The binder covers a patch of strands and adjoining loops on a TrbG/VirB9 family P-type conjugative transfer protein from Ferrovum sp. This surface combines nonpolar side chains with accessible backbone groups and a few charged residues.

Target sequence: MIHPFSLTPQRVHTHYTIKGDAEFRPLEVFDDGRFTWIDMGHPQVLPAVFMIDAEGSRLVNYLLHSPYFVVQRLMPHFLLKLGGTEVEVINSDYSKSSGVQGEVPEQRP

The starting design is a 65-residue minibinder: SIDLAKLSDKELEELVEREAKKGNLLNPDEFIQKLGDDNFTEKDYDVVYKKYEVLRKKYRKKYFQ

A model of the two together, with the target as the first chain:
Amino acid sequence: MIHPFSLTPQRVHTHYTIKGDAEFRPLEVFDDGRFTWIDMGHPQVLPAVFMIDAEGSRLVNYLLHSPYFVVQRLMPHFLLKLGGTEVEVINSDYSKSSGVQGEVPEQRP
Amino acid sequence: SIDLAKLSDKELEELVEREAKKGNLLNPDEFIQKLGDDNFTEKDYDVVYKKYEVLRKKYRKKYFQ
Repeated sequence: MIHPFSLTPQRVHTHYTIKGDAEFRPLEVFDDGRFTWIDMGHPQVLPAVFMIDAEGSRLVNYLLHSPYFVVQRLMPHFLLKLGGTEVEVINSDYSKSSGVQGEVPEQRP
Repeated sequence: SIDLAKLSDKELEELVEREAKKGNLLNPDEFIQKLGDDNFTEKDYDVVYKKYEVLRKKYRKKYFQ
């Protein structure tokens, strides 16, 4: 479990619905307004992550910060895929209440 | 630098064989994660994953047995 820094409180959004039954199904998903945190528990596999929006899907990279995958962007709608199996994750609060906001492109070391 | 979604079947096979000769046969998800970029869609994933599985099996038998 990751908690925001106490000196700079951040709003944590936890209203993510996880759909699908797979061994890599996340235990929990939340965001801090900047990054999406995906609690994978003790994963034995590394599924691909696809962000989904009105323009379609695209592969996103993530950092391994066990037990989390950390994606350095907001993803109100995304897929985890491994072979023919997928898990869909949606936070409806973003799709209903907010317009499209710019996203900072993720960089890789 | 490689646009994985735009490789022809021939180009993909040449890449996979070249990597297999070096002893590099990643699992399909590792292959896609390493070489995919933000132009790679979930539809591209379904296509490339299936093609790569076939090629991986072929070249594993050829170079790793």

All structures and changes in binding described here are predicted by a model, and none has been measured in an experiment.

At the start, the binder meets the target with its second helix, its third helix and the loop between them. Binder D29, in helix 2, rests against target L82, and the loop residue F40 lies on target F50 and L59. Helix 3 brings E42, Y45, D46 and Y49 to the area around target F50, K81 and G83. Each variant is made from the best design so far and compared with it.

## Variant 1: D29→L

With D29→L, computed binding goes down sharply. The original aspartate in helix 2 touches target L82, so leucine might seem a natural nonpolar partner, yet the model can no longer place the binder reliably. The position may need a smaller or more polar side chain. The starting design stays.

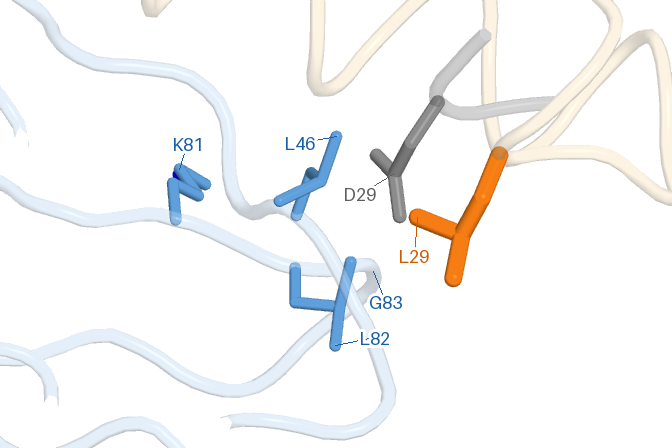
D29→L is shown beside target L46, K81, L82 and G83, with the old side chain in gray, the new one in orange and target residues in blue. Here and below, any dashes link polar atoms that lie close in one sampled model; some don't hold up in repeat predictions, and the text doesn't count them.

## Variant 2: F40→I/Y49→Q

The pair F40→I/Y49→Q sends computed binding far down. Before the change, binder F40 covers target F50 and L59 and forms a backbone-to-backbone hydrogen bond with L59, while binder Y49 lies against target G83. Both aromatic rings are removed, and no dependable bound structure emerges. This variant alone cannot show which replacement is responsible.

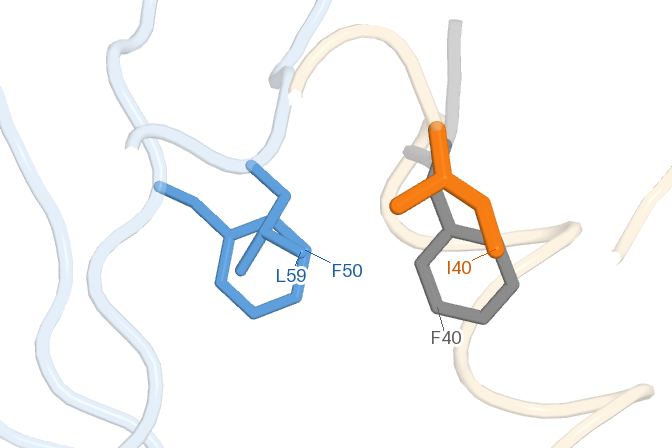
F40→I is shown with target F50 and L59.

## Variant 3: F40→Q/Y45→E

After F40→Q/Y45→E, computed binding goes down steeply. Binder Y45 normally sits among target A48, F50, K81 and G83 and hydrogen-bonds to the G83 backbone, so it shares the target's F50 ring with binder F40. Polar side chains at both positions probably cover this nonpolar area poorly, although the variant's placement is too uncertain to show new contacts. The starting design is kept.

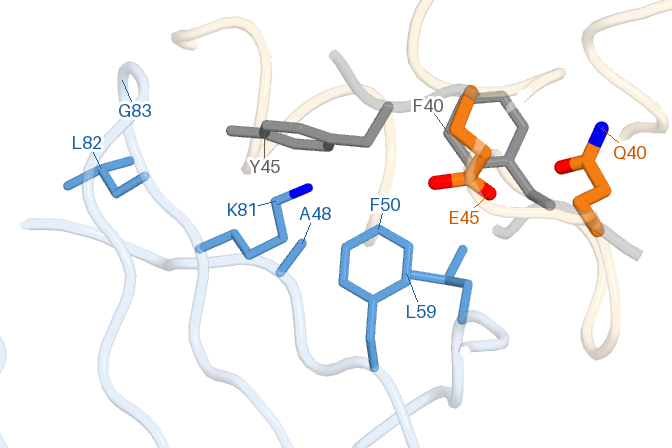
F40→Q/Y45→E appears among target A48, F50, L59, K81 and G83.

## Variant 4: D29→S

D29→S makes computed binding go up. Where aspartate leans on target L82, serine forms a hydrogen bond to the backbone of target K81. One helical turn away, binder Q33 gains a hydrogen bond to the target's V49 backbone and a contact with its Y62. A small, uncharged hydroxyl side chain plausibly lets helix 2 settle against the target backbone in a way that neither aspartate nor leucine allows. S29 is carried forward.

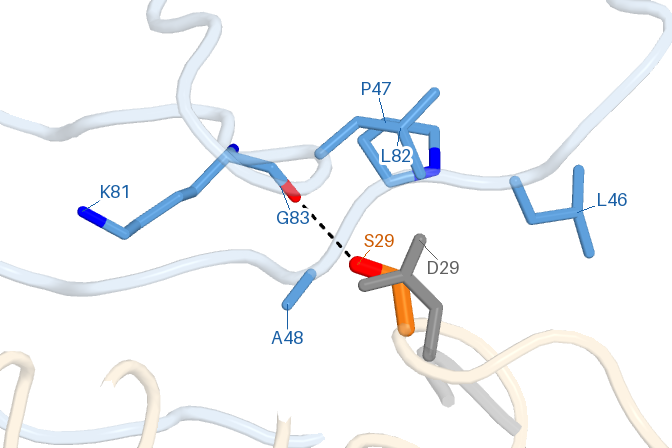
D29→S is drawn with target L46, P47, A48, K81 and L82.

## Variant 5: Q33→Y/E42→Q

Q33→Y/E42→Q leaves computed binding about level. Binder Q33 hydrogen-bonds to the backbone of target V49 and V60, whereas tyrosine lies against target L46, Y62 and L64 and bonds to the Y62 backbone. In helix 3, glutamine at 42 stays on target F50 and S57. It loses the glutamate's contact with target L79 and salt bridge to K81, but also removes a negative charge from beside target E86.

Binder S29 loses its bond to the target's K81 backbone as well. Gains and losses may cancel, and neither replacement is kept.

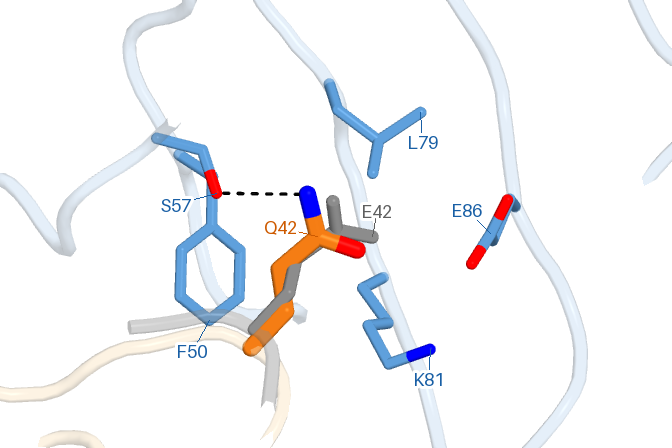
E42→Q is shown near target F50, S57, L79, K81 and E86.

## Variant 6: S29→D/Y45→H

With S29→D/Y45→H, computed binding goes a long way down. Restoring aspartate undoes the earlier improvement. Histidine replaces a tyrosine that, in the best design so far, hydrogen-bonds to the backbone of target K81 and G83, and its shorter ring may not reach those groups. The model finds no trustworthy arrangement, and the cost cannot be divided between the replacements.

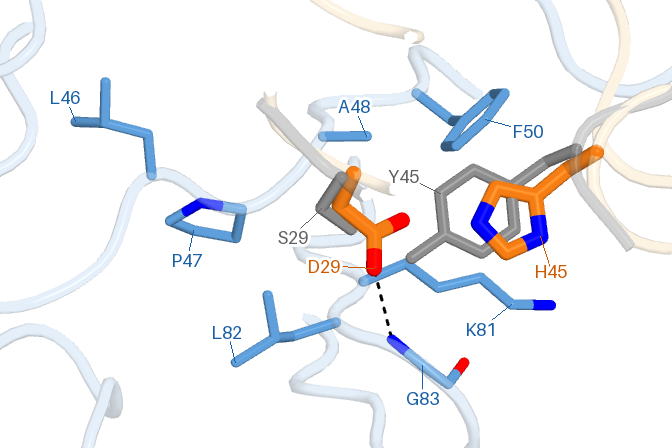
S29→D/Y45→H is shown with target L46, A48, F50, K81, L82 and G83.

## Variant 7: Y45→L

Y45→L alone drives computed binding down sharply, leaving the binder without a well-defined position. Leucine is nonpolar, but it lacks the flat ring that lies against target A48 and F50 and the hydroxyl available to bond with the target backbone. This single replacement isolates the importance of binder Y45 and suggests that hydrophobic character alone is insufficient there.

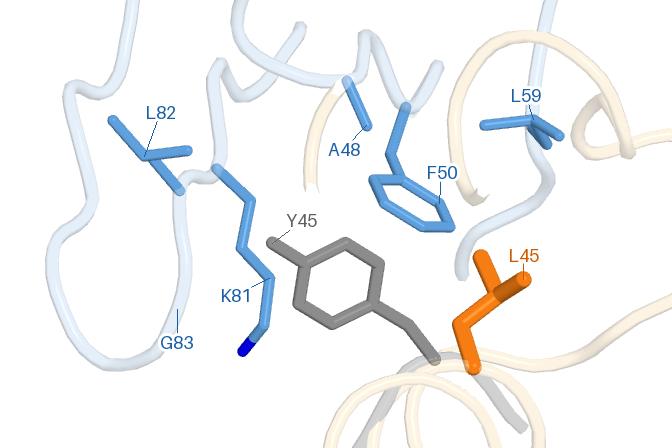
Y45→L is overlaid on the earlier design's pose, with target A48, F50, K81, L82 and G83.

## Variant 8: Y49→Q

When Y49→Q is made by itself, computed binding goes up. Glutamine touches target G83 from helix 3 just as tyrosine does, and the differences appear nearby. Binder S29 gains contact with target A48, while binder Y45 gains contact with target L82 and loses its bond to the K81 backbone. A slimmer polar residue may allow a small adjustment of the fit.

Q49 joins S29 in the best design so far. The result also points to F40→I as the likelier cause of the loss in variant 2, though that variant still had D29.

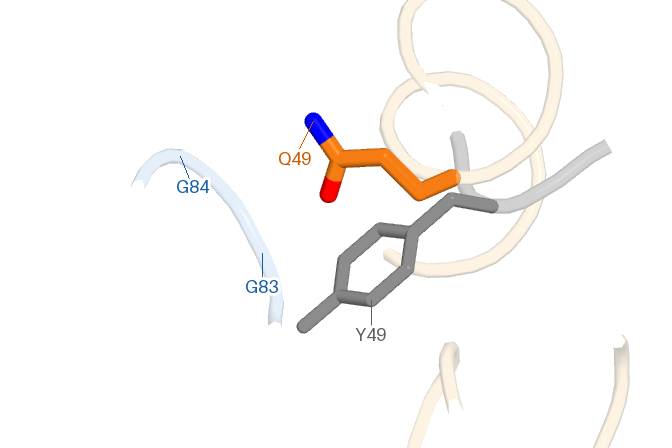
Y49→Q is drawn beside target G83 and G84.

## Variant 9: N27→E/E42→V

N27→E/E42→V takes computed binding up. In the loop before helix 2, binder position 27 shifts its contact from target L82 to V45. Binder S29 leaves target A48 and the K81 backbone to bond with the backbone of target L46. Binder E30 also gains a bond to that backbone, along with a contact on target V45.

At 42, valine keeps the contacts with target F50, S57 and L79 and the backbone hydrogen bond to S57. It trades the salt bridge with target K81 for packing against that residue, and puts no negative charge near target E86. Either region could supply the gain, and both replacements are carried forward.

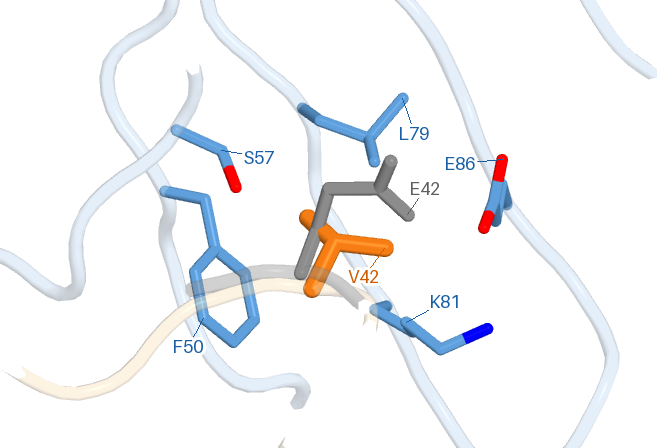
E42→V appears with target F50, S57, L79, K81 and E86.

## Variant 10: N39→S

Following N39→S, computed binding goes down. Neither side chain makes a lasting contact with the target, so the contacts do not explain the loss. Asparagine might help shape the binder loop that presents F40, and it is retained.

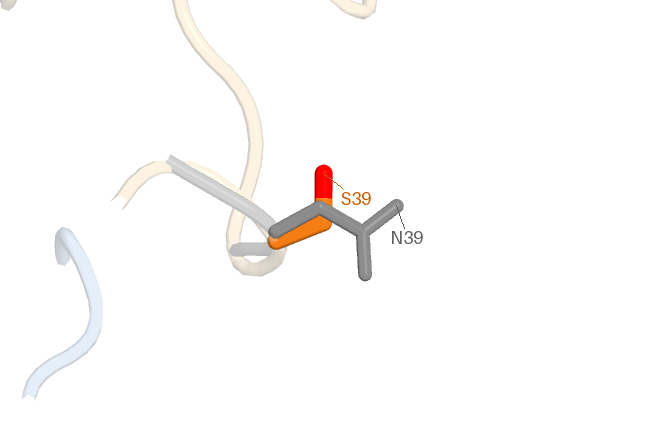
N39→S is shown with no target residue near enough to draw.

## Variant 11: R60→Y

With R60→Y, computed binding is essentially unchanged. This position lies far along binder helix 3, where neither arginine nor tyrosine engages the target consistently, which probably explains the tolerance. The best design so far keeps R60.

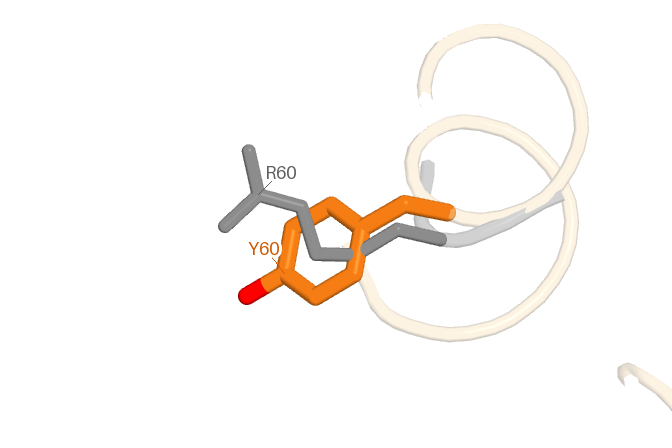
R60→Y appears without any target residue in drawing range.

## Variant 12: G36→L

G36→L brings computed binding down heavily. The glycine, in the binder loop after helix 2, only grazes target L59, and with leucine there is no reliable complex to inspect. Glycine fits tight spaces and adopts backbone angles that other residues resist, so crowding or a distorted turn could account for the loss.

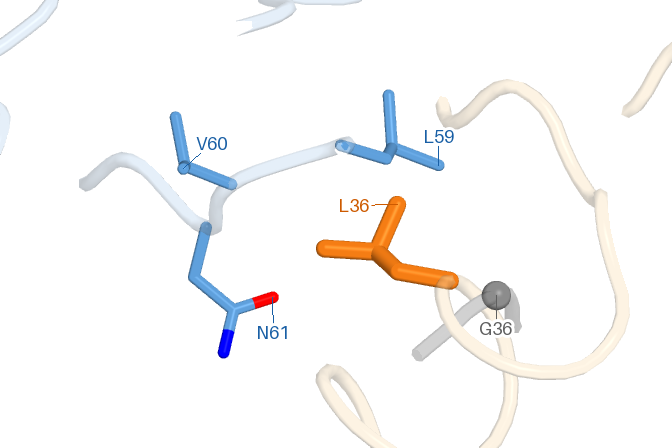
G36→L is shown beside target L59, V60 and N61.

## Variant 13: V42→K

After V42→K, computed binding holds roughly steady. Lysine preserves the contacts with target F50 and S57 and the backbone bond to S57. It gives up valine's packing against target L79 and K81 but forms a salt bridge with target E86. The charge pair may compensate for the lost packing, and V42 stays.

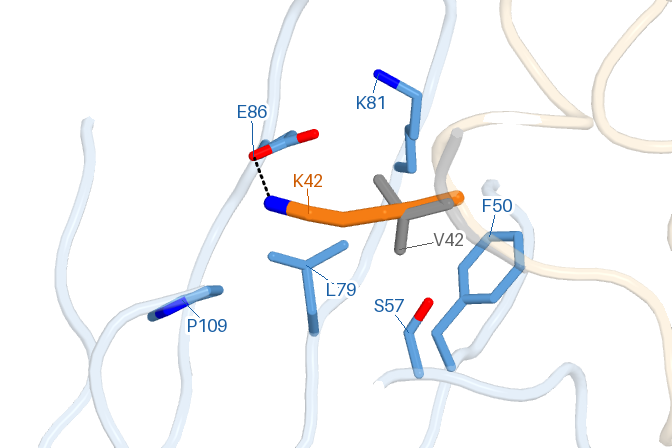
V42→K is drawn with target F50, S57, L79, K81 and E86.

## Variant 14: E30→V

E30→V sends computed binding far down. From helix 2, the glutamate touches target V45 and L46 and hydrogen-bonds to the L46 backbone, whereas valine retains only the packing on L46. Binder E27 also loses target V45, and binder S29 switches from the target's L46 backbone back to K81. At target L59, binder I32 loses contact while Q33 gains it.

E30 therefore appears to hold this end of the helix against the target loop. Valine's side chain cannot hydrogen-bond and is also less suited to a helix.

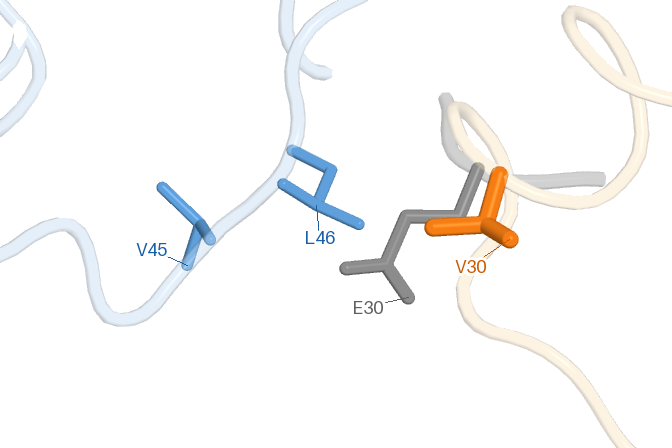
E30→V is shown next to target V45 and L46.

## Variant 15: F40→V

With F40→V, computed binding goes down. Valine still touches target L59 and keeps the backbone pairing with it, but no longer reaches target F50. Binder E27 and E30 also lose target V45, and binder I32 loses target L59, although binder Q33 picks up target A48. The phenylalanine ring seems valuable because it spans F50 and L59, a reading consistent with the earlier variants containing isoleucine or glutamine here.

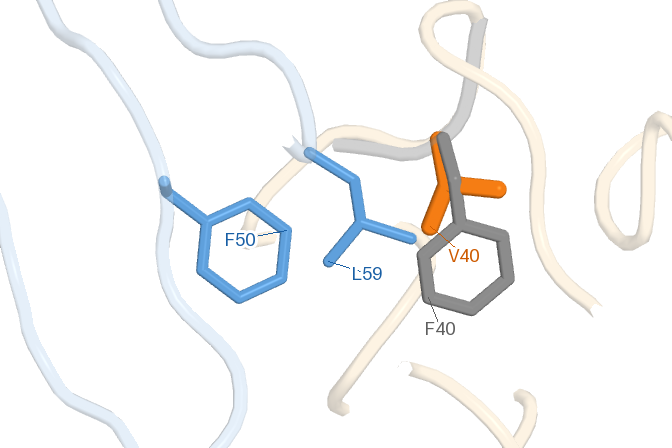
F40→V appears against target F50 and L59.

## Variant 16: V42→M

V42→M makes computed binding go down steeply. Methionine keeps valine's contacts with target F50, S57 and L79, including the backbone bond, but loses target K81. Elsewhere, binder E30 separates from target V45 and binder I32 from target L59. These changes do not fully explain so large a drop. Nor does length alone, since lysine is tolerated here, perhaps because it can pair with target E86.

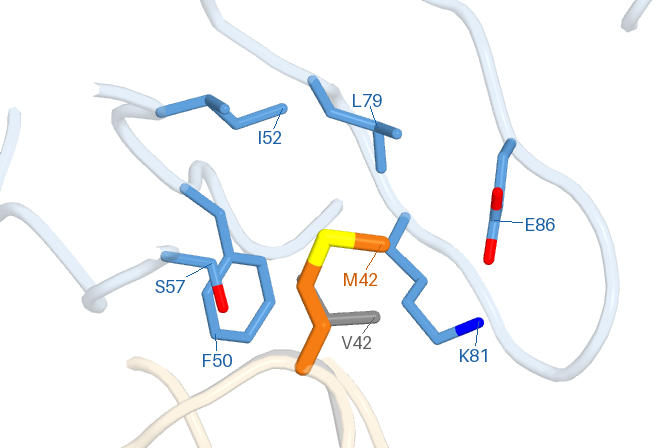
V42→M is shown among target F50, I52, S57, L79, K81 and E86.

## Variant 17: Q49→M

With Q49→M, computed binding goes down by a wide margin. Both side chains touch target G83, so the local contact offers no explanation. Farther away, binder E27 and E30 lose target V45, and binder S29 returns from the target's L46 backbone to K81. Position 49 may influence how the whole binder sits, with glutamine suiting it better than the more hydrophobic methionine or tyrosine.

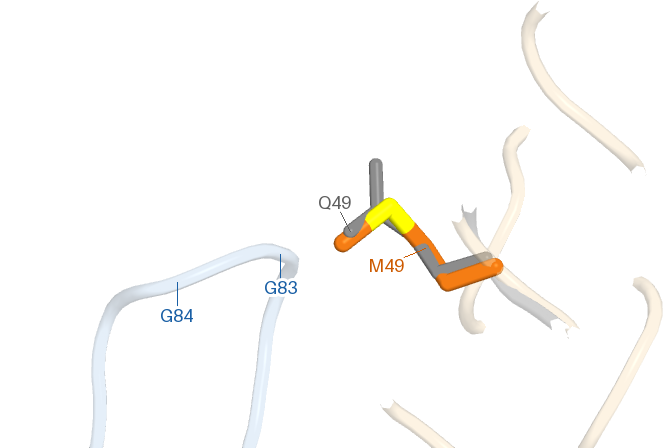
Q49→M is drawn beside target G83 and G84.

## The resulting design

The best design overall comes from variant 9 and carries N27→E/D29→S/E42→V/Y49→Q. Its computed binding is far above that of the start, and its interface is predicted with confidence.

Final sequence: SIDLAKLSDKELEELVEREAKKGNLLEPSEFIQKLGDDNFTVKDYDVVQKKYEVLRKKYRKKYFQ

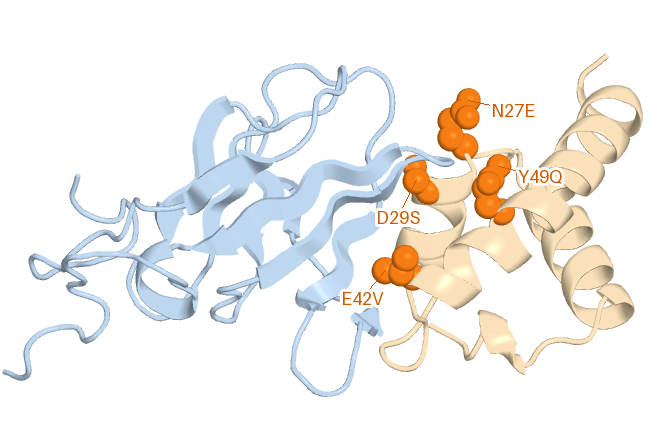
The whole complex shows the target in pale blue and the binder in pale orange, with side chains that differ from the start as orange spheres.

The predictions favor aromatic side chains around target F50. Binder F40 spans target F50 and L59 while pairing with the L59 backbone, and binder Y45 combines ring packing with a hydrogen bond to the backbone of target G83. Binder I32 on target L59 and the salt bridge from binder D46 to target K81 accompany this core, though neither position is tested by replacement.

Along helix 2, the predictions favor polar side chains that meet the target backbone: a small serine at 29 and glutamate at 30 for target L46, with Q33 reaching target V49 and V60. In helix 3, position 42 accepts compact valine or a lysine that pairs with target E86, and glutamine is the best residue tried at 49. The benefits of E27 and V42 are seen only together.

The choices to avoid, by these predictions, are aliphatic substitutes for the binder's rings at 40 and 45, leucine at 29, valine at 30, and methionine at 42 or 49. Binder G36 and N39 are also best preserved, even though they make little or no contact with the target.